Designing a small helical binder for a CRM domain

The target is a CRM domain-containing protein from Spirochaetota, possibly just one domain of it. Its binding site spans a helix, nearby strands and their loops.

Target sequence: MNSSVRSFLKAQAHSLKPIVMVGKSGLEERVIAAMNEALGSHELVKVKFQAFKDEIRPLAEELAVKTKSELVSIIGFIATFYRESEEHLIHIPKDLLKKGE

Starting binder, a 79-residue minibinder: SRRLRRAYRRYRRIFEEPKSFEQAVALYNAYEAIHNVLMDMRKAAGGERGRRVEAWIEWLNEAENPRRYLRRLEEILAQ

Backbone model:
């Protein structure tokens, strides 16, 4: 993901509320399932870490791999993820895609 | 702290002057900078002070829109 597209997605995500929570059980199966459902429905999803607050980046990177999504940002205890769905809900301007080549 | 107040002033200035997509990106970058400072403060403080900073981060993350976020940040800075 190029920096222009990442910046666009960050701006789009600013006012979103987290709808997936990661508790003390970590990245258990139901979290992965909830994440996949949320990504399919919204494409841009915030995840709130209620535990592991000193290990957020490695866990967020693992979650991105497991859900085949892109880690957009980490803000405090919230990580933002993007995955294009067949609905194409998020419209990334074409010129931003070309800037990243 | 001085870092937090500087980051806050940048966020407020951009928030009050939203003009374009570029300003929306700049607002988010300032928002990110605020939380980088708060996370540094949390790590440095530890103990009860660290938990207080953590509570600030949680409270700010619960803000439903940028206006509410700004008001909460101003309340933190007033302490």
């Amino acid at each position: 993901m190029n920096s222009s597209v990442r910046s666009f997605l960050k701006a789009q995500a600013h006012s979103l509320k987290p709808i997936v929570m990661v508790g003390k059980s970590g990245l258990e199966e139901r979290v992965i399932a909830a994440m996949n459902e949320a990504l399919g429905s919204h494409e841009l999803v915030k995840v709130k870490f209620q535990a592991f607050k000193d290990e957020i980046r490695p866990l967020a990177e693992e979650l991105a791999v497991k859900t085949k999504s892109e880690l957009v940002s980490i803000i405090g205890f919230i990580a933002t993820f993007y995955r294009e769905s067949e609905e194409h809900l998020i419209h990334i301007p074409k010129d931003l895609l070309k800037k990243g080549e | 702290s001085r870092r937090l107040r500087r980051a806050y002033r940048r966020y407020r200035r951009i928030f009050e002057e939203p003009k374009s997509f570029e300003q929306a990106v700049a607002l988010y970058n300032a928002y990110e900078a605020i939380h980088n400072v708060l996370m540094d403060m949390r790590k440095a403080a530890g103990g009860e002070r660290g938990r207080r900073v953590e509570a600030w981060i949680e409270w700010l993350n619960e803000a439903e829109n940028p206006r509410r976020y700004l008001r909460r940040l101003e309340e933190i800075l007033a302490q």

The target's helix presents S7, F8, K10, A11 and H14. Beside it, I75, G76, F77 and I78 form a largely nonpolar patch around a loop, bordered by the charged K48, K53 and D54. Every structure and binding outcome here is a prediction, with no experimental measurement behind it. Each round alters the best design so far, and its substitutions carry forward only where stated.

What happens with A24L in the binder's second helix and E54P in its third? The pair is predicted to impair binding greatly, and no reliable complex emerges. Binder E54 had paired with target K53 and rested against F77. Proline removes that charge and may distort the helix, though leucine could also crowd target A11.

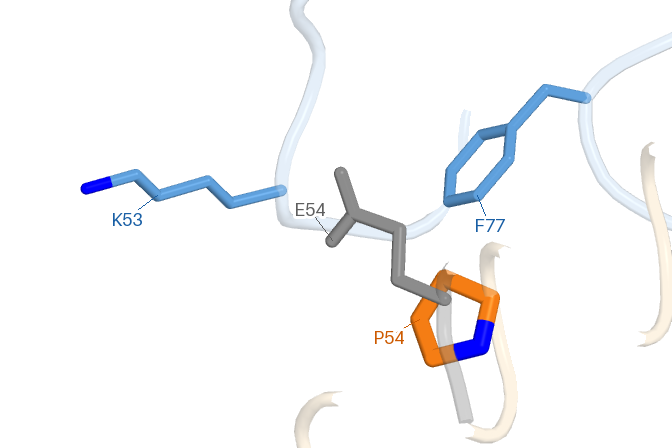
E54P near target K53 and F77, with the old side chain gray, the new one orange and target residues blue. Each close-up shows one of several predicted models, with close polar atoms joined by dashes; the discussion ignores those that don't recur across predictions.

How about E32K in the second helix with E62G in the third? These are predicted to impair binding severely, leaving the binder's placement uncertain. Binder E32 had formed a salt bridge with target K10, which lysine would probably repel. E62 had only grazed target K48, but glycine may loosen its helix.

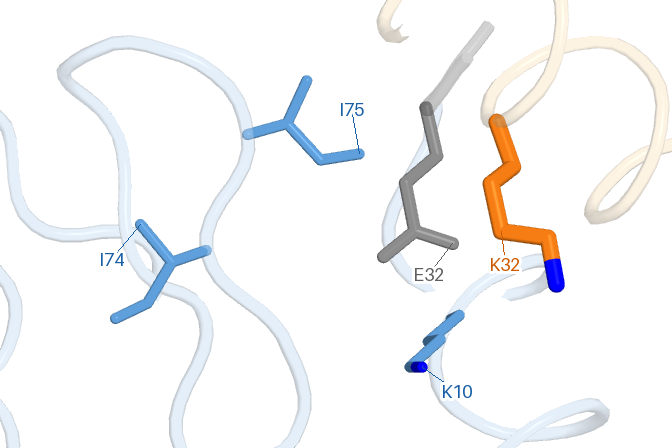
E32K beside target K10, I74 and I75.

What follows from R42K in the second helix and E58V in the third? This round is predicted to impair binding sharply, with no dependable docking. Binder R42 and E58 had formed salt bridges with target D54 and K53 respectively, both also touching F77. Lysine keeps its charge with less reach, while valine has none, so either could contribute.

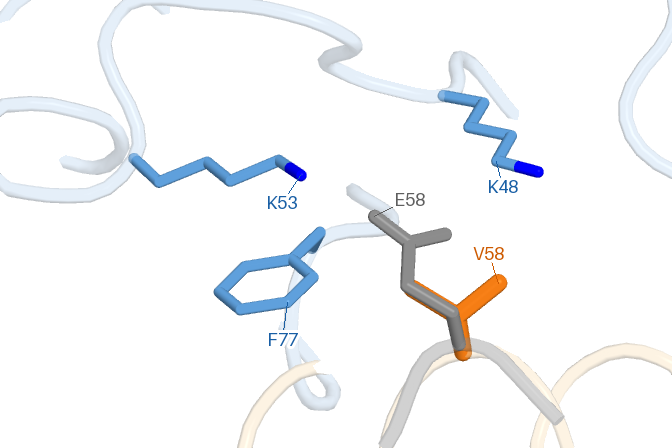
E58V overlaid on the earlier pose, with target K48, K53 and F77.

And Y31K in the second helix with N61H in the third? Together they are predicted to improve binding greatly, and both are kept. Where binder N61 touched target I78, histidine also reaches I75 and F77 and hydrogen bonds to the F77 backbone. Binder K31 keeps the tyrosine's contact with target I75 but loses H14. A ring that both packs and hydrogen bonds plausibly suits this loop, though neither substitution is tested alone.

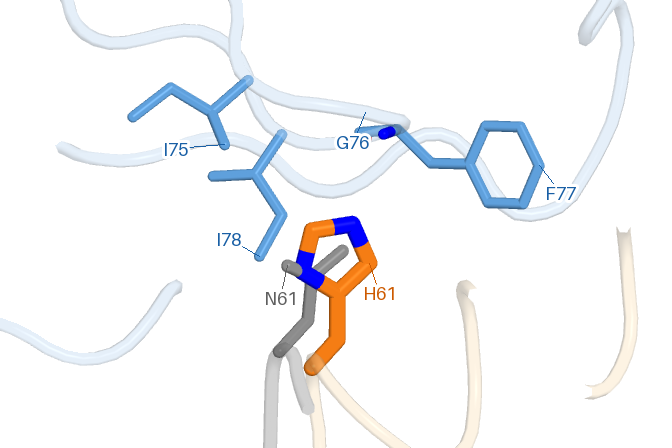
N61H among target I75, G76, F77 and I78.

What do F21Y in the second helix and E64H in a loop do? They are predicted to impair binding heavily, and the binder sits differently. Its F21 had lain against target S7, F8 and A11, whereas tyrosine meets L16, I19, H42 and V45 and hydrogen bonds to the K17 and K46 backbones. The hydroxyl may favor this other arrangement. Binder position 64 stays peripheral.

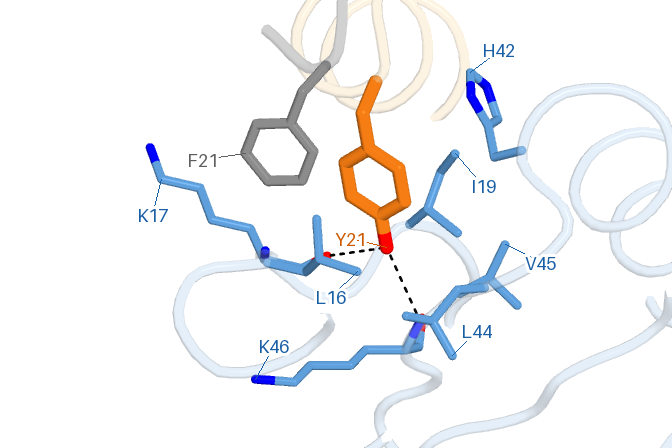
F21Y with the old binder overlaid on the new pose, near target L16, K17, I19, H42, V45 and K46.

What about E17R in a loop with A26Q in the second helix? Predicted binding is essentially unchanged, and neither is kept. Binder E17 had only brushed target H14, and neither new side chain holds a lasting contact, which may explain the indifference.

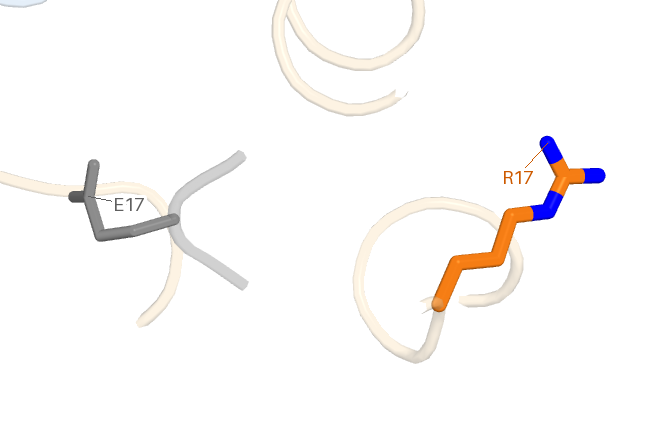
E17R with the old binder overlaid on the new pose and no target residue close enough to draw.

How does the binder take E32R with E58D? The combination is predicted to impair binding greatly, and no trustworthy arrangement appears. Arginine would confront target K10 with a like charge. Aspartate stays negative but may be too short for the salt bridges binder E58 had made with target K48 and K53.

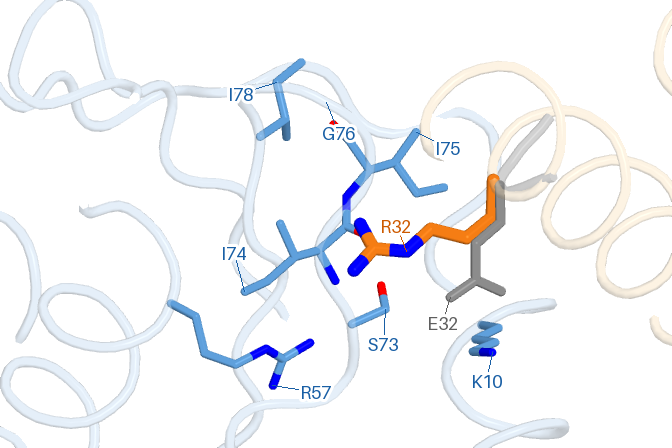
E32R overlaid on the earlier pose, near target residues including K10, S73 and I75.

What comes of V25I and R42M, both in the second helix? Binding is predicted to stay about level, so neither is adopted. Binder I25 touches target S7 as valine did. Methionine preserves arginine's packing against target K53 and F77 but loses the D54 salt bridge. Binder K43 now touches D54, perhaps compensating.

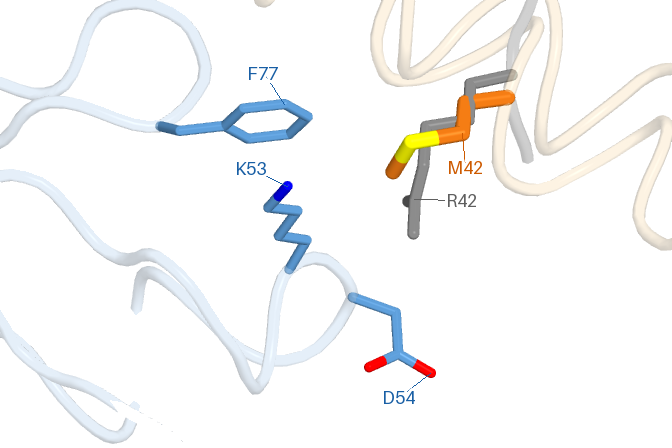
R42M beside target K53, D54 and F77.

Where does L27Q in the second helix, joined by H61I, lead? It is predicted to impair binding substantially. Binder Q27 keeps leucine's contact with target H14 and adds a hydrogen bond. Isoleucine still meets target F77 and I78, but loses I75 and the backbone hydrogen bond, suggesting that nonpolar bulk cannot replace histidine.

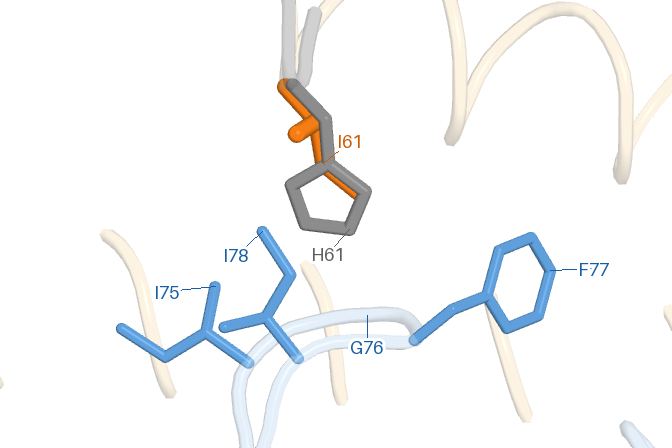
H61I among target I75, G76, F77 and I78.

What of K19P in a loop and H35F in the second helix? These are predicted to improve binding, and both carry forward. Binder F35 lies against target I75 and G76 just as histidine did, and position 19 stays clear of the target, so the contacts do not explain the gain. Phenylalanine may suit the nonpolar patch better, or proline may stiffen the loop.

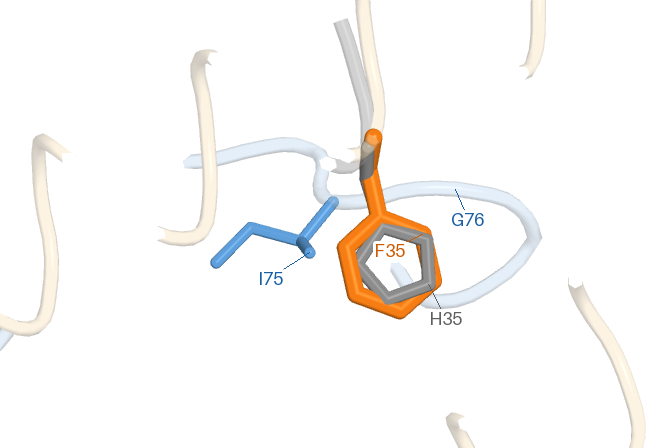
H35F beside target I75 and G76.

How do V25I and R42M fare on this new background? Here they are predicted to impair binding greatly. Binder I25 only skims target S7 and A11, while M42 keeps target F77 but loses K53 as well as D54. The same substitutions can evidently have different effects in slightly different binders.

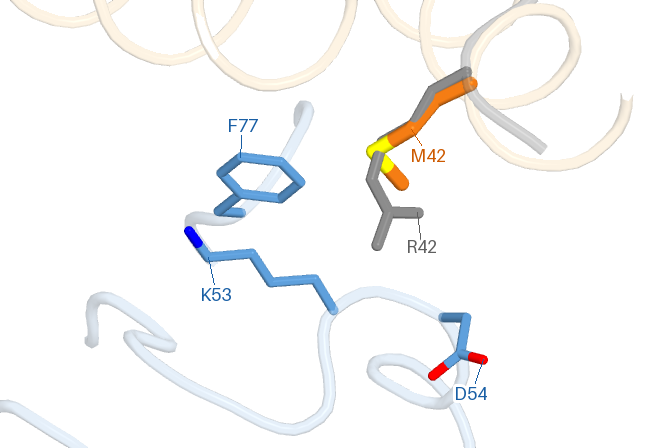
R42M with target K53, D54 and F77.

What if Y28S in the second helix accompanies E54I? The round is predicted to impair binding severely. Binder Y28 had spanned target K10, S73 and I75, hydrogen bonding to S73, whereas little serine merely grazes H14. Isoleucine retains target F77 but cannot form the K53 salt bridge. Either loss could be costly.

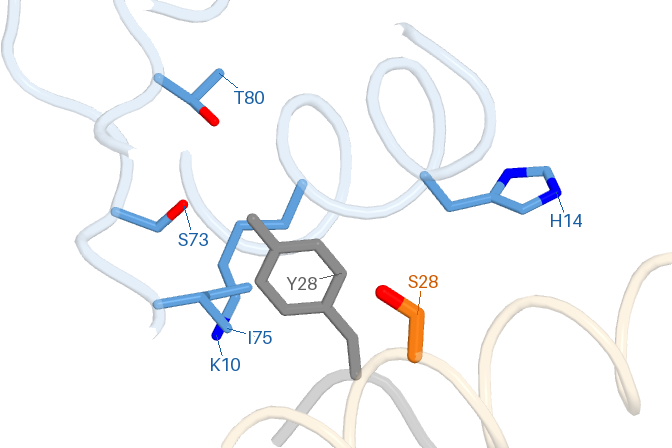
Y28S near target K10, H14, S73, I75 and T80.

And F21M with R42E? They are predicted to impair binding sharply. Methionine hardly reaches target A11 and Q12, where the ring had rested on F8 and A11. Binder E42 loses all of arginine's steady contacts, plausibly because target D54 repels it.

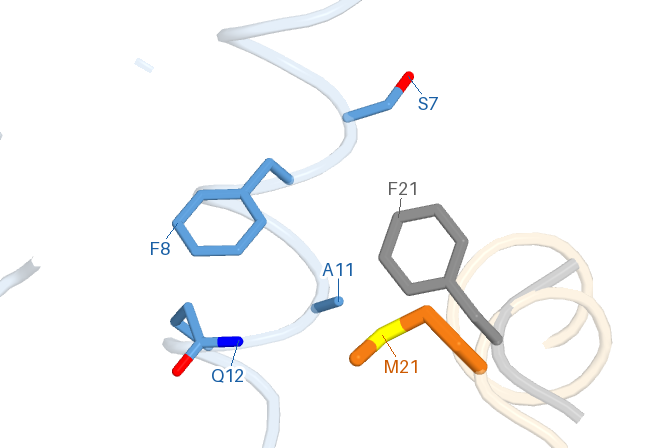
F21M near target S7, F8, A11 and Q12.

What do E32F and M39T, both in the second helix, bring? The pair is predicted to impair binding heavily, with no credible placement. Phenylalanine cannot form a salt bridge with target K10. Threonine is shorter than the methionine that had covered target G76 and F77, and is less suited to a helix.

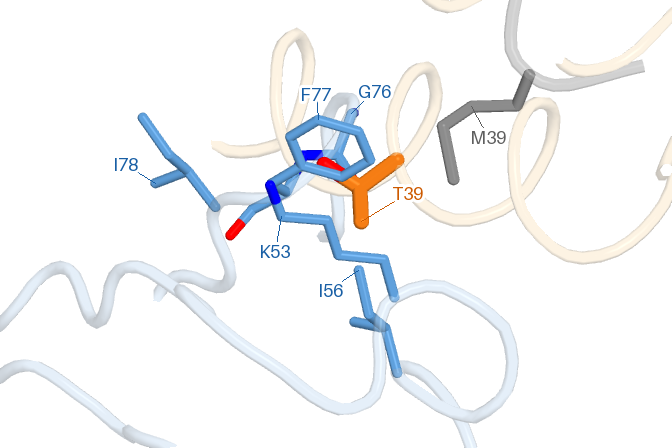
M39T overlaid on the earlier pose, with target K53, I56, G76, F77 and I78.

How about E32D with F35N? These are predicted to impair binding greatly. Binder D32 keeps its charge yet loses the salt bridge to target K10, suggesting that length matters. N35 touches target I75 and gains a hydrogen bond to the G76 backbone, but offers less nonpolar surface. Binder H61 also loses its hydrogen bond to target F77.

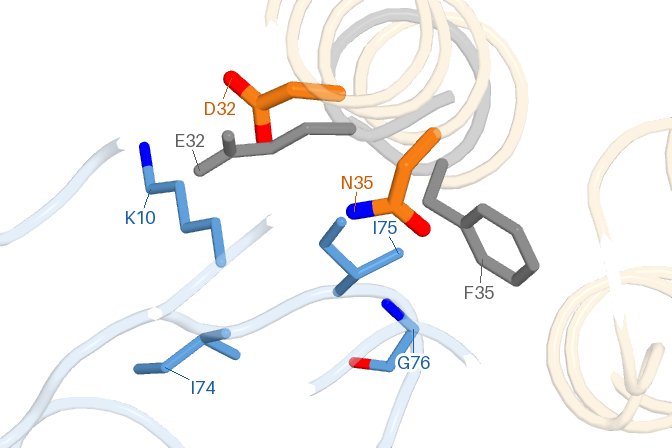
F35N and E32D near target K10, I74, I75 and G76.

What happens when the third helix takes I57V and H61L? This is predicted to impair binding severely, and the complex becomes uncertain. Valine shortens a side chain that had leaned on target F77, and leucine cannot make histidine's hydrogen bond. Both may weaken the hold on that loop.

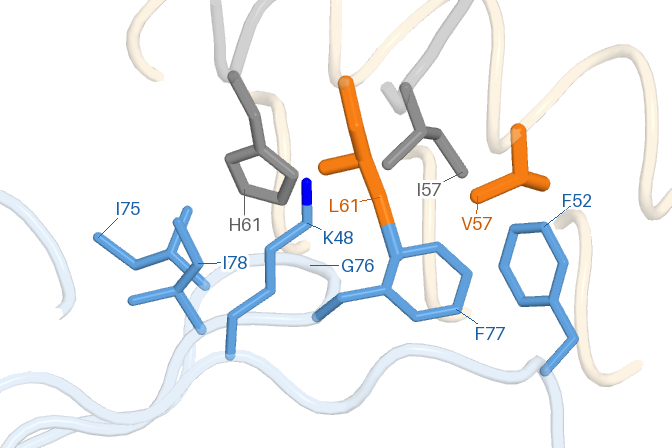
H61L and I57V near target residues including I75, G76, F77 and I78.

What is the effect of F21A with H61F? The two are predicted to impair binding substantially. Alanine gives up target F8 and A11. Binder F61 still meets target I75 and I78 but loses G76 and F77, hydrogen bond included. A ring alone seems insufficient, although the loss at position 21 clouds that inference.

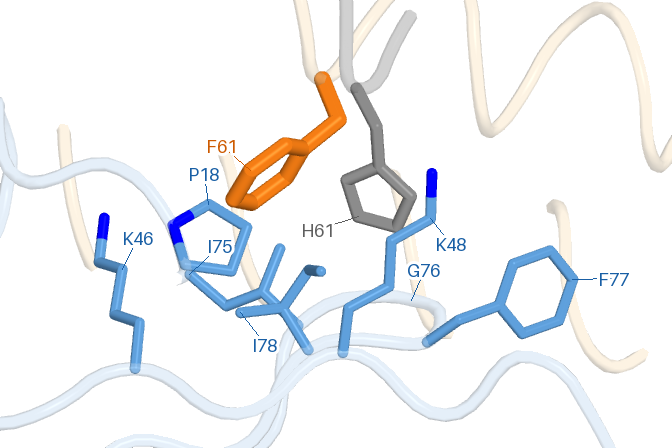
H61F near target residues including I75, G76, F77 and I78.

What about A24T and N36D in the second helix? They are predicted to improve binding, and both are kept. Binder A24 had no lasting contact in the best design so far, while threonine reaches target A11 and H14, perhaps filling a small gap. Position 36 has no steady partner before or after, but its new charge could contribute.

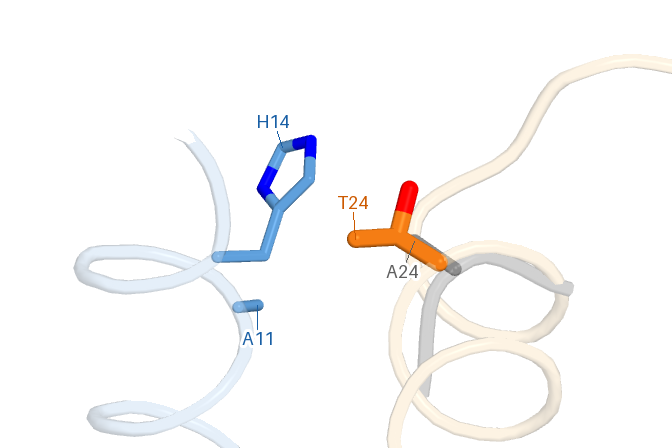
A24T beside target A11 and H14.

How do M39H and E54T fare? They are predicted to impair binding greatly. Histidine only brushes target K53 and F77, where methionine had covered G76 and F77. Threonine keeps target F77 but forfeits the K53 salt bridge, so both packing and charge pairing appear to suffer.

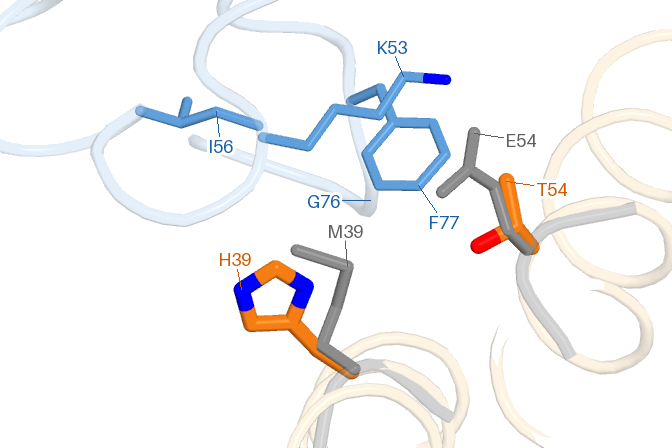
M39H and E54T near target K53, I56, G76 and F77.

The best design overall carries K19P, A24T, Y31K, H35F, N36D and N61H. It is predicted to bind far better than the start, with a confidently modelled interface.

Final sequence: SRRLRRAYRRYRRIFEEPPSFEQTVALYNAKEAIFDVLMDMRKAAGGERGRRVEAWIEWLHEAENPRRYLRRLEEILAQ

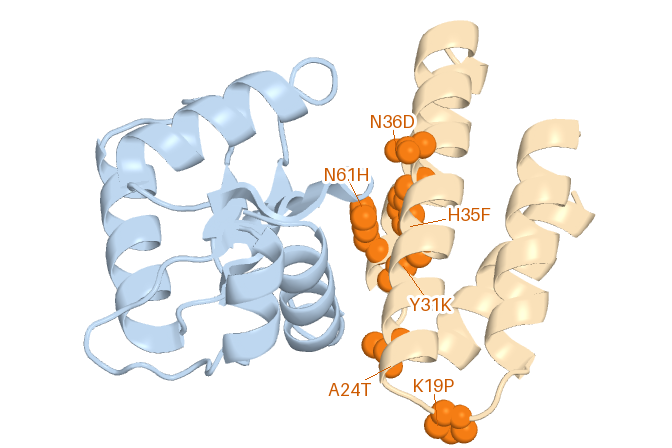
The final complex, with the target pale blue, the binder pale orange and side chains that differ from the start as orange spheres.

So what does this target want? Along its helix, the predictions favor binder F21 against target F8 and A11, a modest side chain such as T24 against A11 and H14, and binder Y28 reaching from that helix to target S73 and I75. Over the target's I75 to I78 patch, they favor the binder's nonpolar F35, M39 and I57, plus H61, which both packs and hydrogen bonds to the backbone. Around the edge, they favor long, complementary charges: binder E32 for target K10, binder E54 and E58 for target K53 (E58 also for K48), and binder R42 for target D54, although methionine is tolerated there in one background.

Because substitutions come in pairs, these individual preferences remain inferences. With that caution, the predictions favor avoiding shortened, neutralized or reversed glutamates at the interface, smaller side chains at binder positions 21 and 28, tyrosine at 21, polar residues at 35 and 39, purely nonpolar ones at 61, and proline or glycine within the third helix.